# Changing a nanobody against a MafI family immunity protein

The target was a bacterial MafI family immunity protein.

Target sequence: MTLATDIYAIISKIEKLHFEDPKVYDYWDDLAQVLSADEKATIQFLSRSEDKEIIDHICSVFDDVAYNLNSHEFILCIESLQTKFPDLLLAPMIEAAREAINLDEDES

Starting nanobody, numbered sequentially along the chain: EVKLVESGGGLVQPGGSLRLSCAASGSIFRILSMGWYRQTPGKQRDLVADINYAGDTYYGDSVKGRFTISRDNTKNTVYLQMNSLKPEDTAVYYCYGFFSRGLLYWGQGTQVTVSS

A model of the two together, with the target as the first chain:
Amino acid sequence: MTLATDIYAIISKIEKLHFEDPKVYDYWDDLAQVLSADEKATIQFLSRSEDKEIIDHICSVFDDVAYNLNSHEFILCIESLQTKFPDLLLAPMIEAAREAINLDEDES
Amino acid sequence: EVKLVESGGGLVQPGGSLRLSCAASGSIFRILSMGWYRQTPGKQRDLVADINYAGDTYYGDSVKGRFTISRDNTKNTVYLQMNSLKPEDTAVYYCYGFFSRGLLYWGQGTQVTVSS
């Protein structure tokens, strides 16, 4: 199925949990994994998203996705989301994502 | 910063009713679930009721059929209607809210006393 379909399915499961269900952490991991599978698809999905609620869910895993992709282009993408949705207060999540990038690759 | 402001509690006779409220303010983060735990001195706290983002409700076994949790999304407020109250329901009731980004907040606690 499409990346978008996978993302929406995971978010729907998160939205059906009740307090103290540890499955929320499993679903956040699942979300990070699907967003890490194809960098270009992920950037395209995020840059085209008009849904604040989807971005609010996804920002919880920005640092995990950044770590997995190790991509400057991903960082630029999520920085653009801060401009597009200034009321989401994405700055702390974006900073965590910047810190997750492995600088050793820049030395090569 | 999120604040959970609780109201409603008090003293009531057995068989009576009370309605608690818990209003979330000061945050743009999405509410994943809200509800109440209660604490009786010397006992573990009990999950009383929870309502999730989808609007599904959950109740602890000791309150099923007597308590109803509901949400007013226009006010970011949840309500707990407590009917057929028993002395065993006497406790401090703590509202909680679990929000997007893994944020968990607690209210100040509301005393409910059921006594003749």

All structures and effects on binding described here were computed predictions, not measurements.

## Round 1: S100N

As for S100N, the binder ended up with about the same predicted binding as before. Ser100 in its CDR3 already formed a hydrogen bond with target Asp56. Asparagine kept that bond and added one to the same residue's backbone, with no evident benefit. The starting design remained the parent, the best design so far and the basis for further changes.

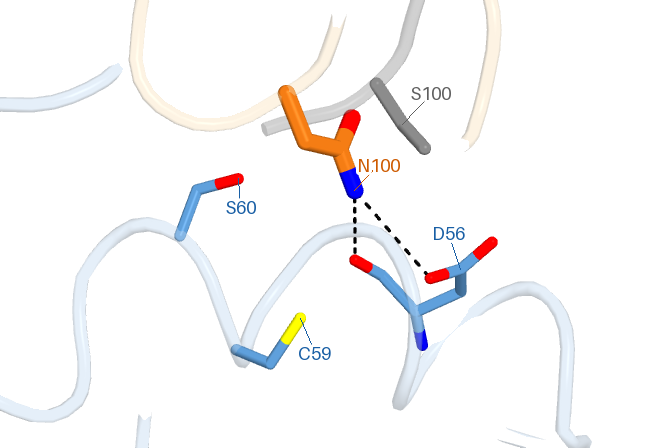
S100N, with the old side chain in gray, the new one in orange, and target Asp56, Cys59 and Ser60 in blue. These views use one predicted model apiece and draw its polar contacts as dashes; the text counts only contacts that most of the models share.

## Round 2: N52S, Y53L, S100N, R101G

Introducing N52S, Y53L, S100N and R101G gave no real shift in predicted binding. Glycine at binder position 101 gave up a salt bridge to target Asp56 and packing against Cys59 and Met93. In CDR2, Leu53 still met target Glu15, but hydrogen bonds to target Lys16 and His18 disappeared.

New contacts may have compensated: binder Asn100 bonded to target His57, and binder Phe29 settled against target Lys52, Glu53 and Leu88. The parent was retained.

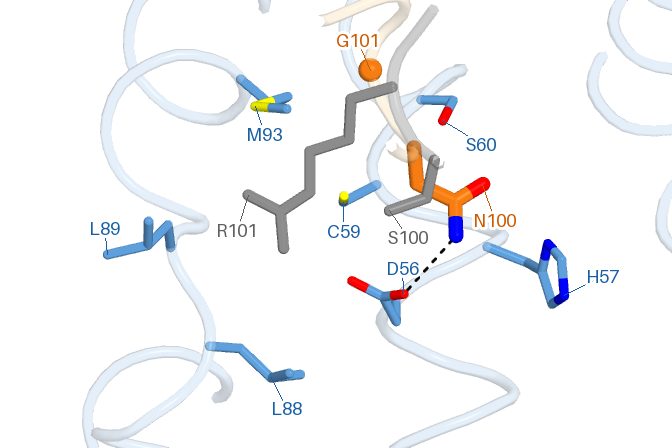
R101G and S100N, shown with target residues including Asp56, His57, Ser60 and Met93.

## Round 3: Y58I

Predicted binding strength for the Y58I variant was higher than for the parent. Both side chains at this CDR2 position rested against target His18. Elsewhere, binder Leu32 lost contact with target Ile14, and binder Arg101 lost a backbone hydrogen bond to target Ser60. The compact isoleucine may have fitted better than a ring, but the contacts did not explain the gain. This variant became the parent.

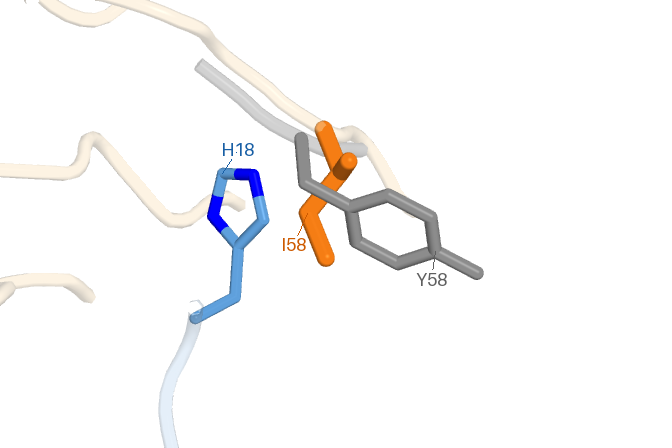
Y58I beside target His18.

## Round 4: I28S, D50T

With I28S and D50T, the binder was predicted to hold the target far less firmly, and no reliable pose emerged. In the parent, Ile28 of CDR1 lay against target Leu88 and Leu89, while Asp50 of CDR2 hydrogen-bonded to target His18. Losing either the hydrophobic side chain or the carboxylate could have been responsible. Both changes were dropped.

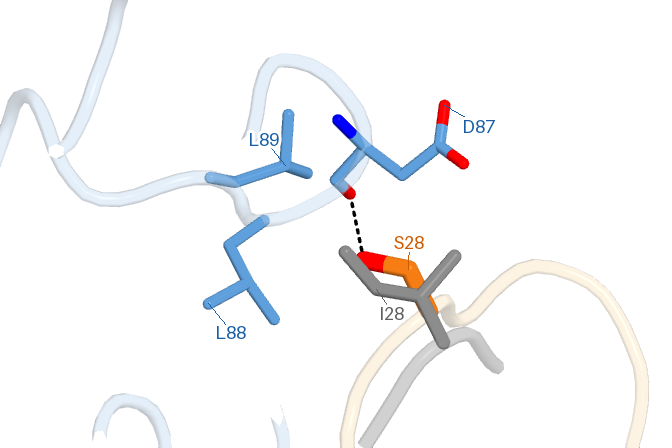
I28S with target Asp87, Leu88 and Leu89.

## Round 5: N52S, L104H

The N52S and L104H mutant looked like a wash in the predictions. Binder Ser52 still touched target Lys16 but lacked asparagine's hydrogen bond to its backbone. Perhaps offsetting this, binder Tyr53 and Ala54 formed main-chain bonds with target Glu15. In CDR3, His104 met target Phe19 as leucine had. The parent stayed.

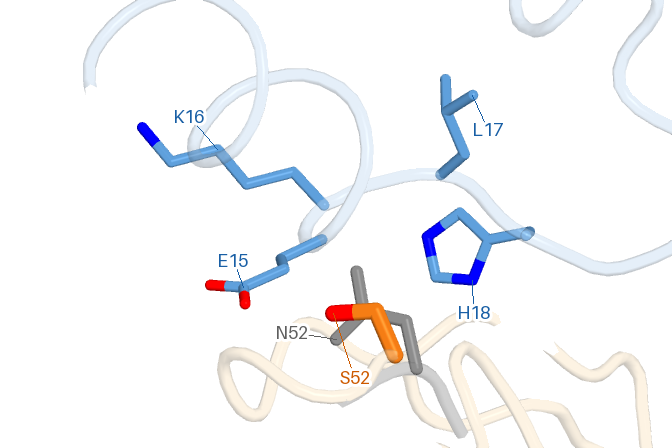
N52S with target Glu15, Lys16, Leu17 and His18.

## Round 6: N52S

The computed affinity of the N52S variant, set against the parent, came out about even. On its own, serine again gave up the bond to target Lys16 and the contact with His18. Meanwhile binder Leu32, Ser33 and Ala54 gained contacts with target Ile14, His18 and Glu15, respectively, and binder Trp106 left target Phe19. The trade apparently balanced, and the change was not kept.

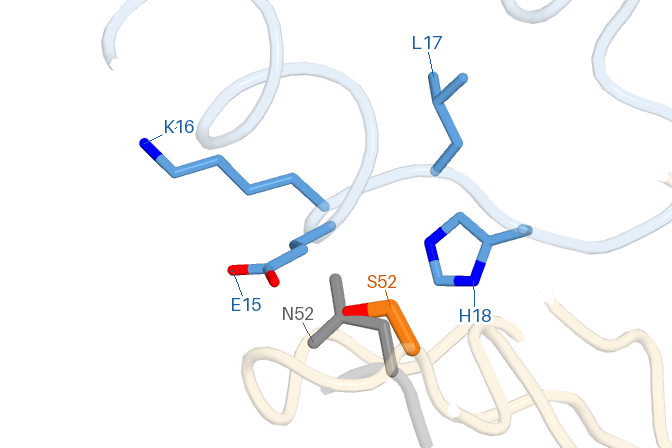
N52S alongside the target stretch from Glu15 to His18.

## Round 7: D50L, R101F

As for D50L with R101F, the binder ended up with far worse predicted binding and could not be placed with confidence. Leucine could not supply binder Asp50's hydrogen bond to target His18. Nor could phenylalanine reproduce binder Arg101's salt bridge to target Asp56 or its bonds to the backbone of Leu88 and Leu89. Since round 2 had tolerated losing that arginine, Asp50 was the likelier cause, though the ring's bulk might also have hurt. Neither change was kept.

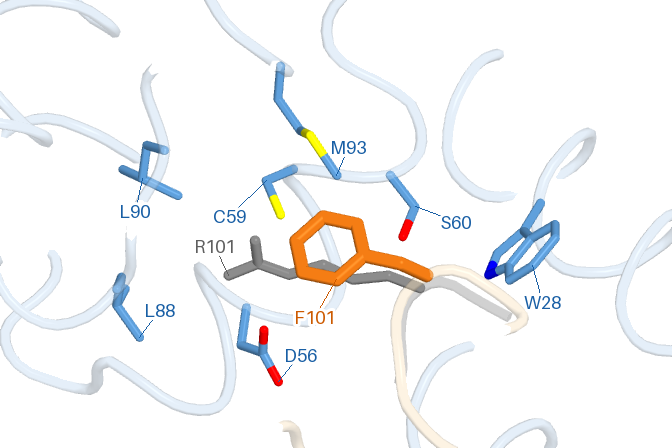
R101F laid onto the parent's pose, with target residues including Trp28, Asp56, Cys59 and Met93.

## Round 8: N52S, Y53R, S100N, L104T

Introducing N52S, Y53R, S100N and L104T brought an improvement in predicted binding. Binder Tyr53 had only grazed target Glu15, whereas Arg53 lay against it and made a main-chain hydrogen bond. Binder Asn100 kept a bond to target Asp56 and added a backbone bond to Ser60. Binder Ser52 and Thr104 stayed against target Lys16 and Phe19, respectively.

A positive side chain plausibly suited this acidic surface, but no single change could be credited. All four passed into the new parent.

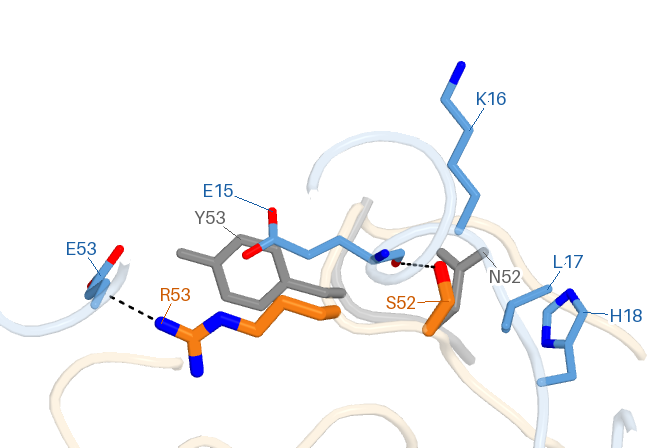
N52S and Y53R with target Glu15 through His18 and Glu53.

## Round 9: D56Y

Modelled binding strength for the D56Y variant seemed level with the parent. The binder's own Asp56, in CDR2, only brushed target Lys16 and His18. Tyrosine made fuller contact with Lys16, but extra packing at this apparently peripheral site seemed to matter little. The aspartate stayed.

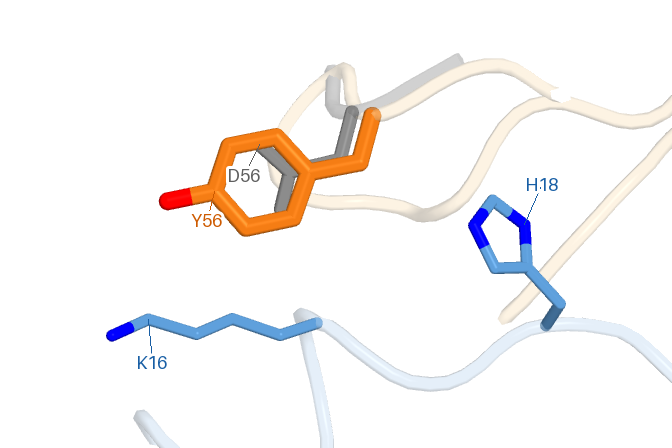
D56Y with target Lys16 and His18.

## Round 10: R30I

With R30I, the binder was predicted to hold the target far more firmly. Arg30 in CDR1 had formed a salt bridge with target Glu53. Isoleucine gave that up, kept the backbone hydrogen bond to target Asp56, and nestled against Glu53, Asp56 and His57 together.

Exposed salt bridges often contribute little because water competes for both charges, and even charged residues offer carbon atoms to pack against. A snug fit was therefore probably worth more here than the charge pair. Ile30 was carried forward.

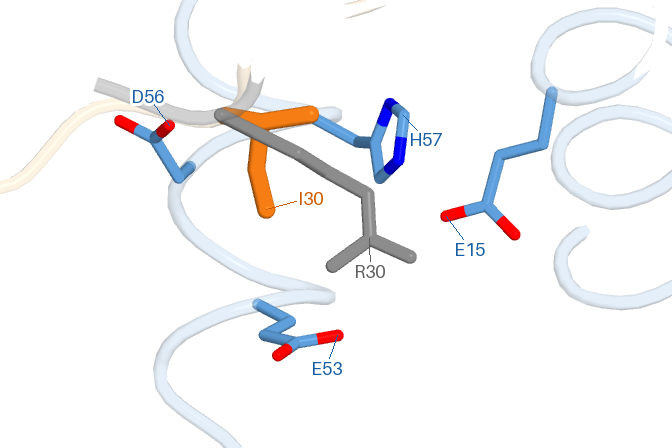
R30I with target Glu15, Glu53, Asp56 and His57.

## Round 11: D50G

Honestly, the D50G mutant looked like a large step backward in predicted binding. Glycine lost the hydrogen bond to target His18 and scarcely reached that residue, while binder Trp106 came away from target Phe19. Unlike rounds 4 and 7, this round isolated binder Asp50, suggesting that its pairing with the histidine anchored the interface. The parent was retained.

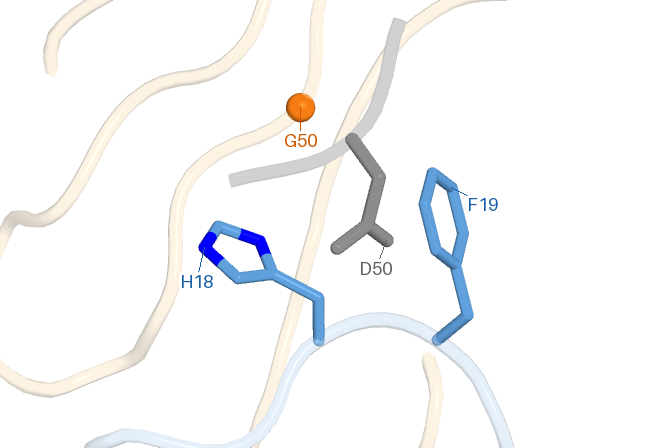
D50G with target His18 and Phe19.

## Round 12: I28R, D50E, S52T, R101Y

The predicted affinity of the variant carrying I28R, D50E, S52T and R101Y came out far behind the parent's. Binder Arg28 kept contact with target Asp87 but lost Leu88, and binder Tyr101 kept target Met93 but lost the backbone bond to Ser60.

Yet binder Glu50 still bonded to target His18, and both it and Thr52 touched more of that target loop than before. More contact need not mean a better fit, and the contacts did not single out a cause. The set was discarded.

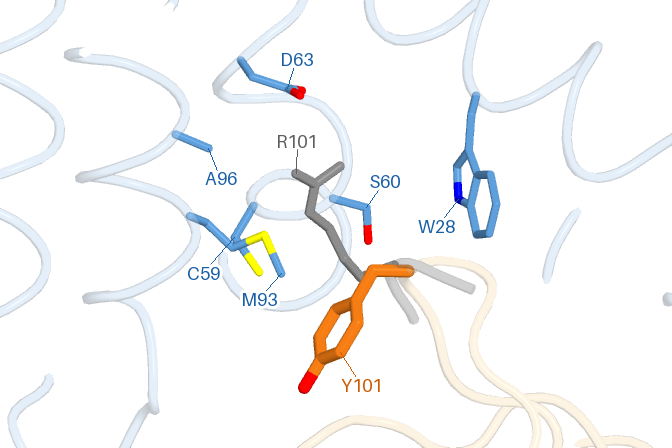
R101Y with target residues including Trp28, Ser60, Asp63 and Met93.

## Round 13: L32Y, S33P, D50N, S52E

As for L32Y, S33P, D50N and S52E, the binder ended up far worse in predicted binding, with no trustworthy pose. In the parent, Leu32 touched target Ile14, and Ser33 bonded to the backbone of target Phe19. Tyrosine added bulk, proline removed hydrogen-bond donors, asparagine neutralized binder Asp50, and glutamate lengthened the side chain facing target Lys16. Any of these might have disturbed the fit, and none was kept.

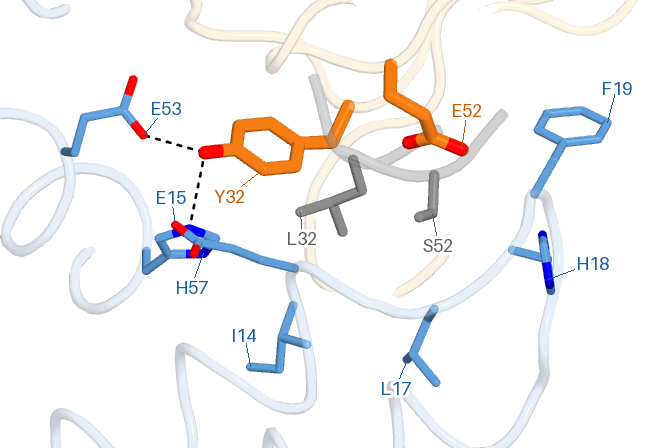
L32Y and S52E with target residues including Ile14, Glu15, His18 and Phe19.

## Round 14: I30N, S33L, S52H, A54E

With I30N, S33L, S52H and A54E, the binder's predicted hold was far weaker and its placement uncertain. Asparagine made the well-packed binder position 30 polar, and leucine removed Ser33's hydroxyl. Binder Ser52 and Ala54 had sat against target Lys16, with Ala54 also bonded to the backbone of target Glu15. Crowding and charge repulsion there were both plausible, but could not be separated from the other effects. The parent stood.

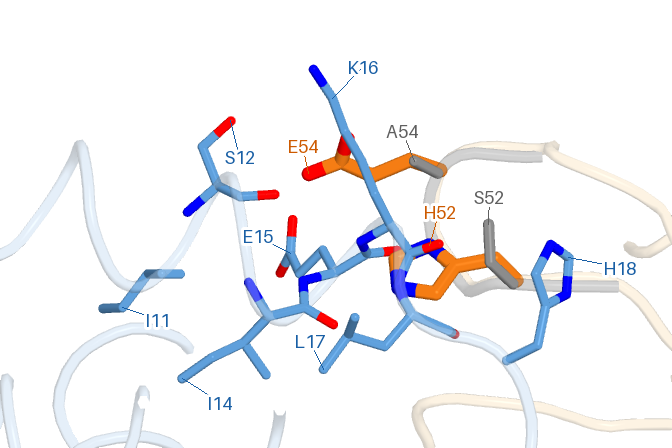
S52H and A54E laid onto the parent's pose, with target residues including Glu15, Lys16 and His18.

## Round 15: I30R, T104S

Introducing I30R and T104S produced a decline in predicted binding. Binder Arg30 regained its salt bridge to target Glu53 but lost the packing against Asp56. Binder Ser104 stayed on target Phe19 and added a hydrogen bond to Glu20. Given round 10, the return to arginine was the likelier cause. Both changes were dropped.

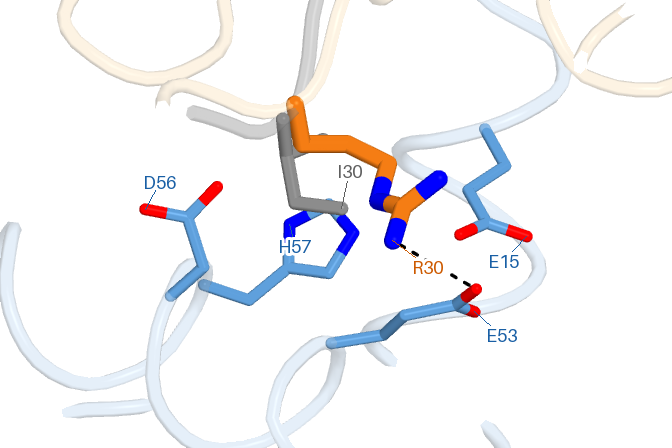
I30R with target Glu15, Glu53, Asp56 and His57.

## Round 16: R53G

Computed binding strength for the R53G variant was far lower than for the parent. By this stage, binder Arg53 lay against target Glu15 and formed salt bridges with both Glu15 and Glu53 of the target. Glycine preserved only the main-chain bond to Glu15. Lost charge and packing probably explained the drop, perhaps along with a floppier CDR2. The arginine stayed.

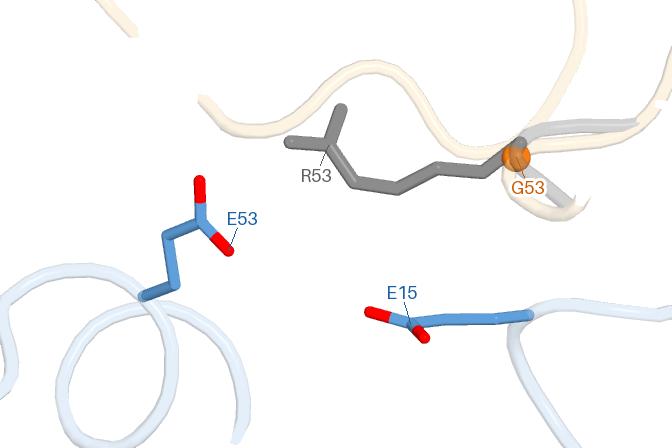
R53G with target Glu15 and Glu53.

## Round 17: Y96F

The Y96F mutant looked like a wash for predicted binding. Either ring at this CDR3 position rested on target Phe19, suggesting that the hydroxyl was dispensable. Binder Phe98 traded target Val24 for Glu20, to which binder Thr104 also gained a hydrogen bond. The parent was unchanged.

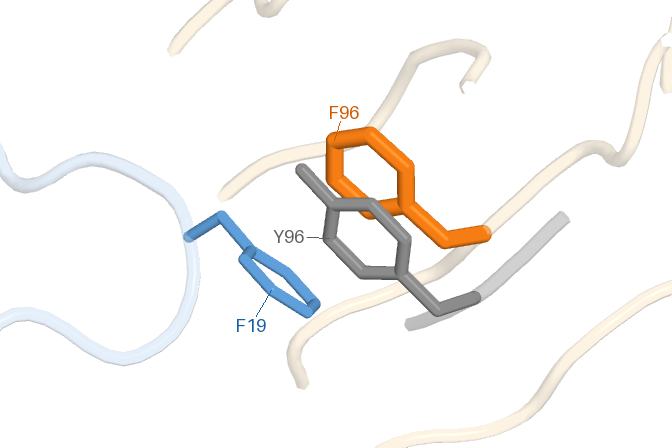
Y96F beside target Phe19.

## Round 18: F29S, I58K

The predicted affinity of the F29S and I58K variant, set against the parent, came out ahead. In CDR1, Phe29 had leaned on target Leu89, whereas serine only skimmed Leu89 and Asp56. Binder Lys58 touched target His18 as isoleucine had. Added positive charge may have suited the acidic target, but the contacts offered no clear explanation. Both changes were carried forward.

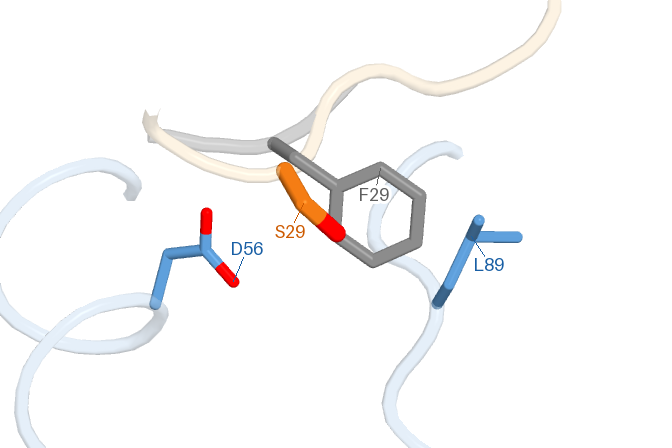
F29S with target Asp56 and Leu89.

## Round 19: I28R, S52Y

As for I28R with S52Y, the binder ended up with far worse predicted binding and no dependable pose. Binder Ile28 had lain against target Asp87 and Leu88, while Ser52 bonded to the backbone of target Glu15 and touched Lys16. Tyrosine may have been too large for that space, and arginine may have replaced the hydrophobic contact poorly. Neither was kept.

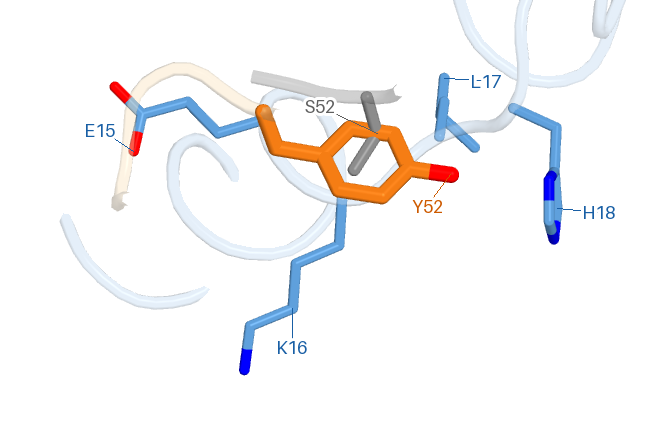
S52Y with target Glu15, Lys16, Leu17 and His18.

## The resulting design

The best design overall came from round 18. It carried F29S, R30I, N52S, Y53R, Y58K, S100N and L104T, and was predicted to bind far better than the start, with a confidently modelled interface.

Final sequence: EVKLVESGGGLVQPGGSLRLSCAASGSISIILSMGWYRQTPGKQRDLVADISRAGDTKYGDSVKGRFTISRDNTKNTVYLQMNSLKPEDTAVYYCYGFFNRGLTYWGQGTQVTVSS

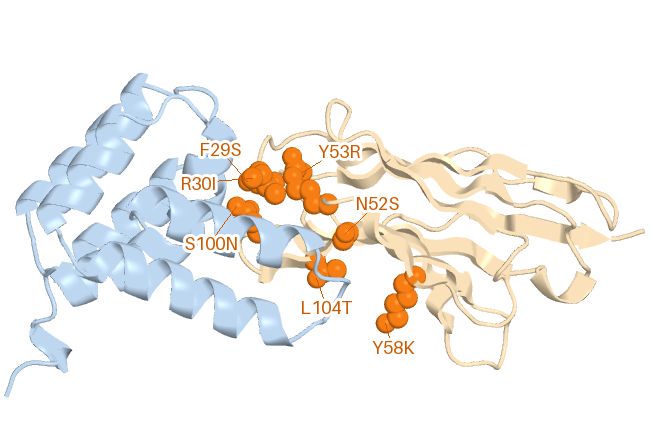
The final complex, with the target in pale blue, the binder in pale orange, and side chains that differ from the start as orange spheres.

## What this target wants from a binder

The predictions favored a polar anchor on the target's His18 and Phe19 loop. Binder Asp50 bonded to the histidine, supported by Ser33, and every variant that replaced Asp50 fared far worse. The binder's aromatic Tyr37, Tyr96, Phe98 and Trp106 gathered around target Phe19, with phenylalanine serving about equally at position 96.

On the target's acidic helices, the preferred chemistry depended on the site. Binder position 53 did well with arginine reaching target Glu15 and Glu53, while position 30 favored isoleucine fitted against target Glu53, Asp56 and His57. At binder position 58, isoleucine beat tyrosine, and lysine did better still when paired with Ser29. Binder Asn100 and Arg101 supplied polar contacts around target Asp56, though neither was shown to be essential.

The predictions argued against replacing binder Asp50, stripping position 53 to glycine, or restoring arginine at 30. Less certainly, because those changes came only in combinations, they also favored keeping hydrophobic Ile28 and small Ser33, avoiding aromatic rings at 101, and keeping serine or asparagine at 52 over branched or bulkier side chains.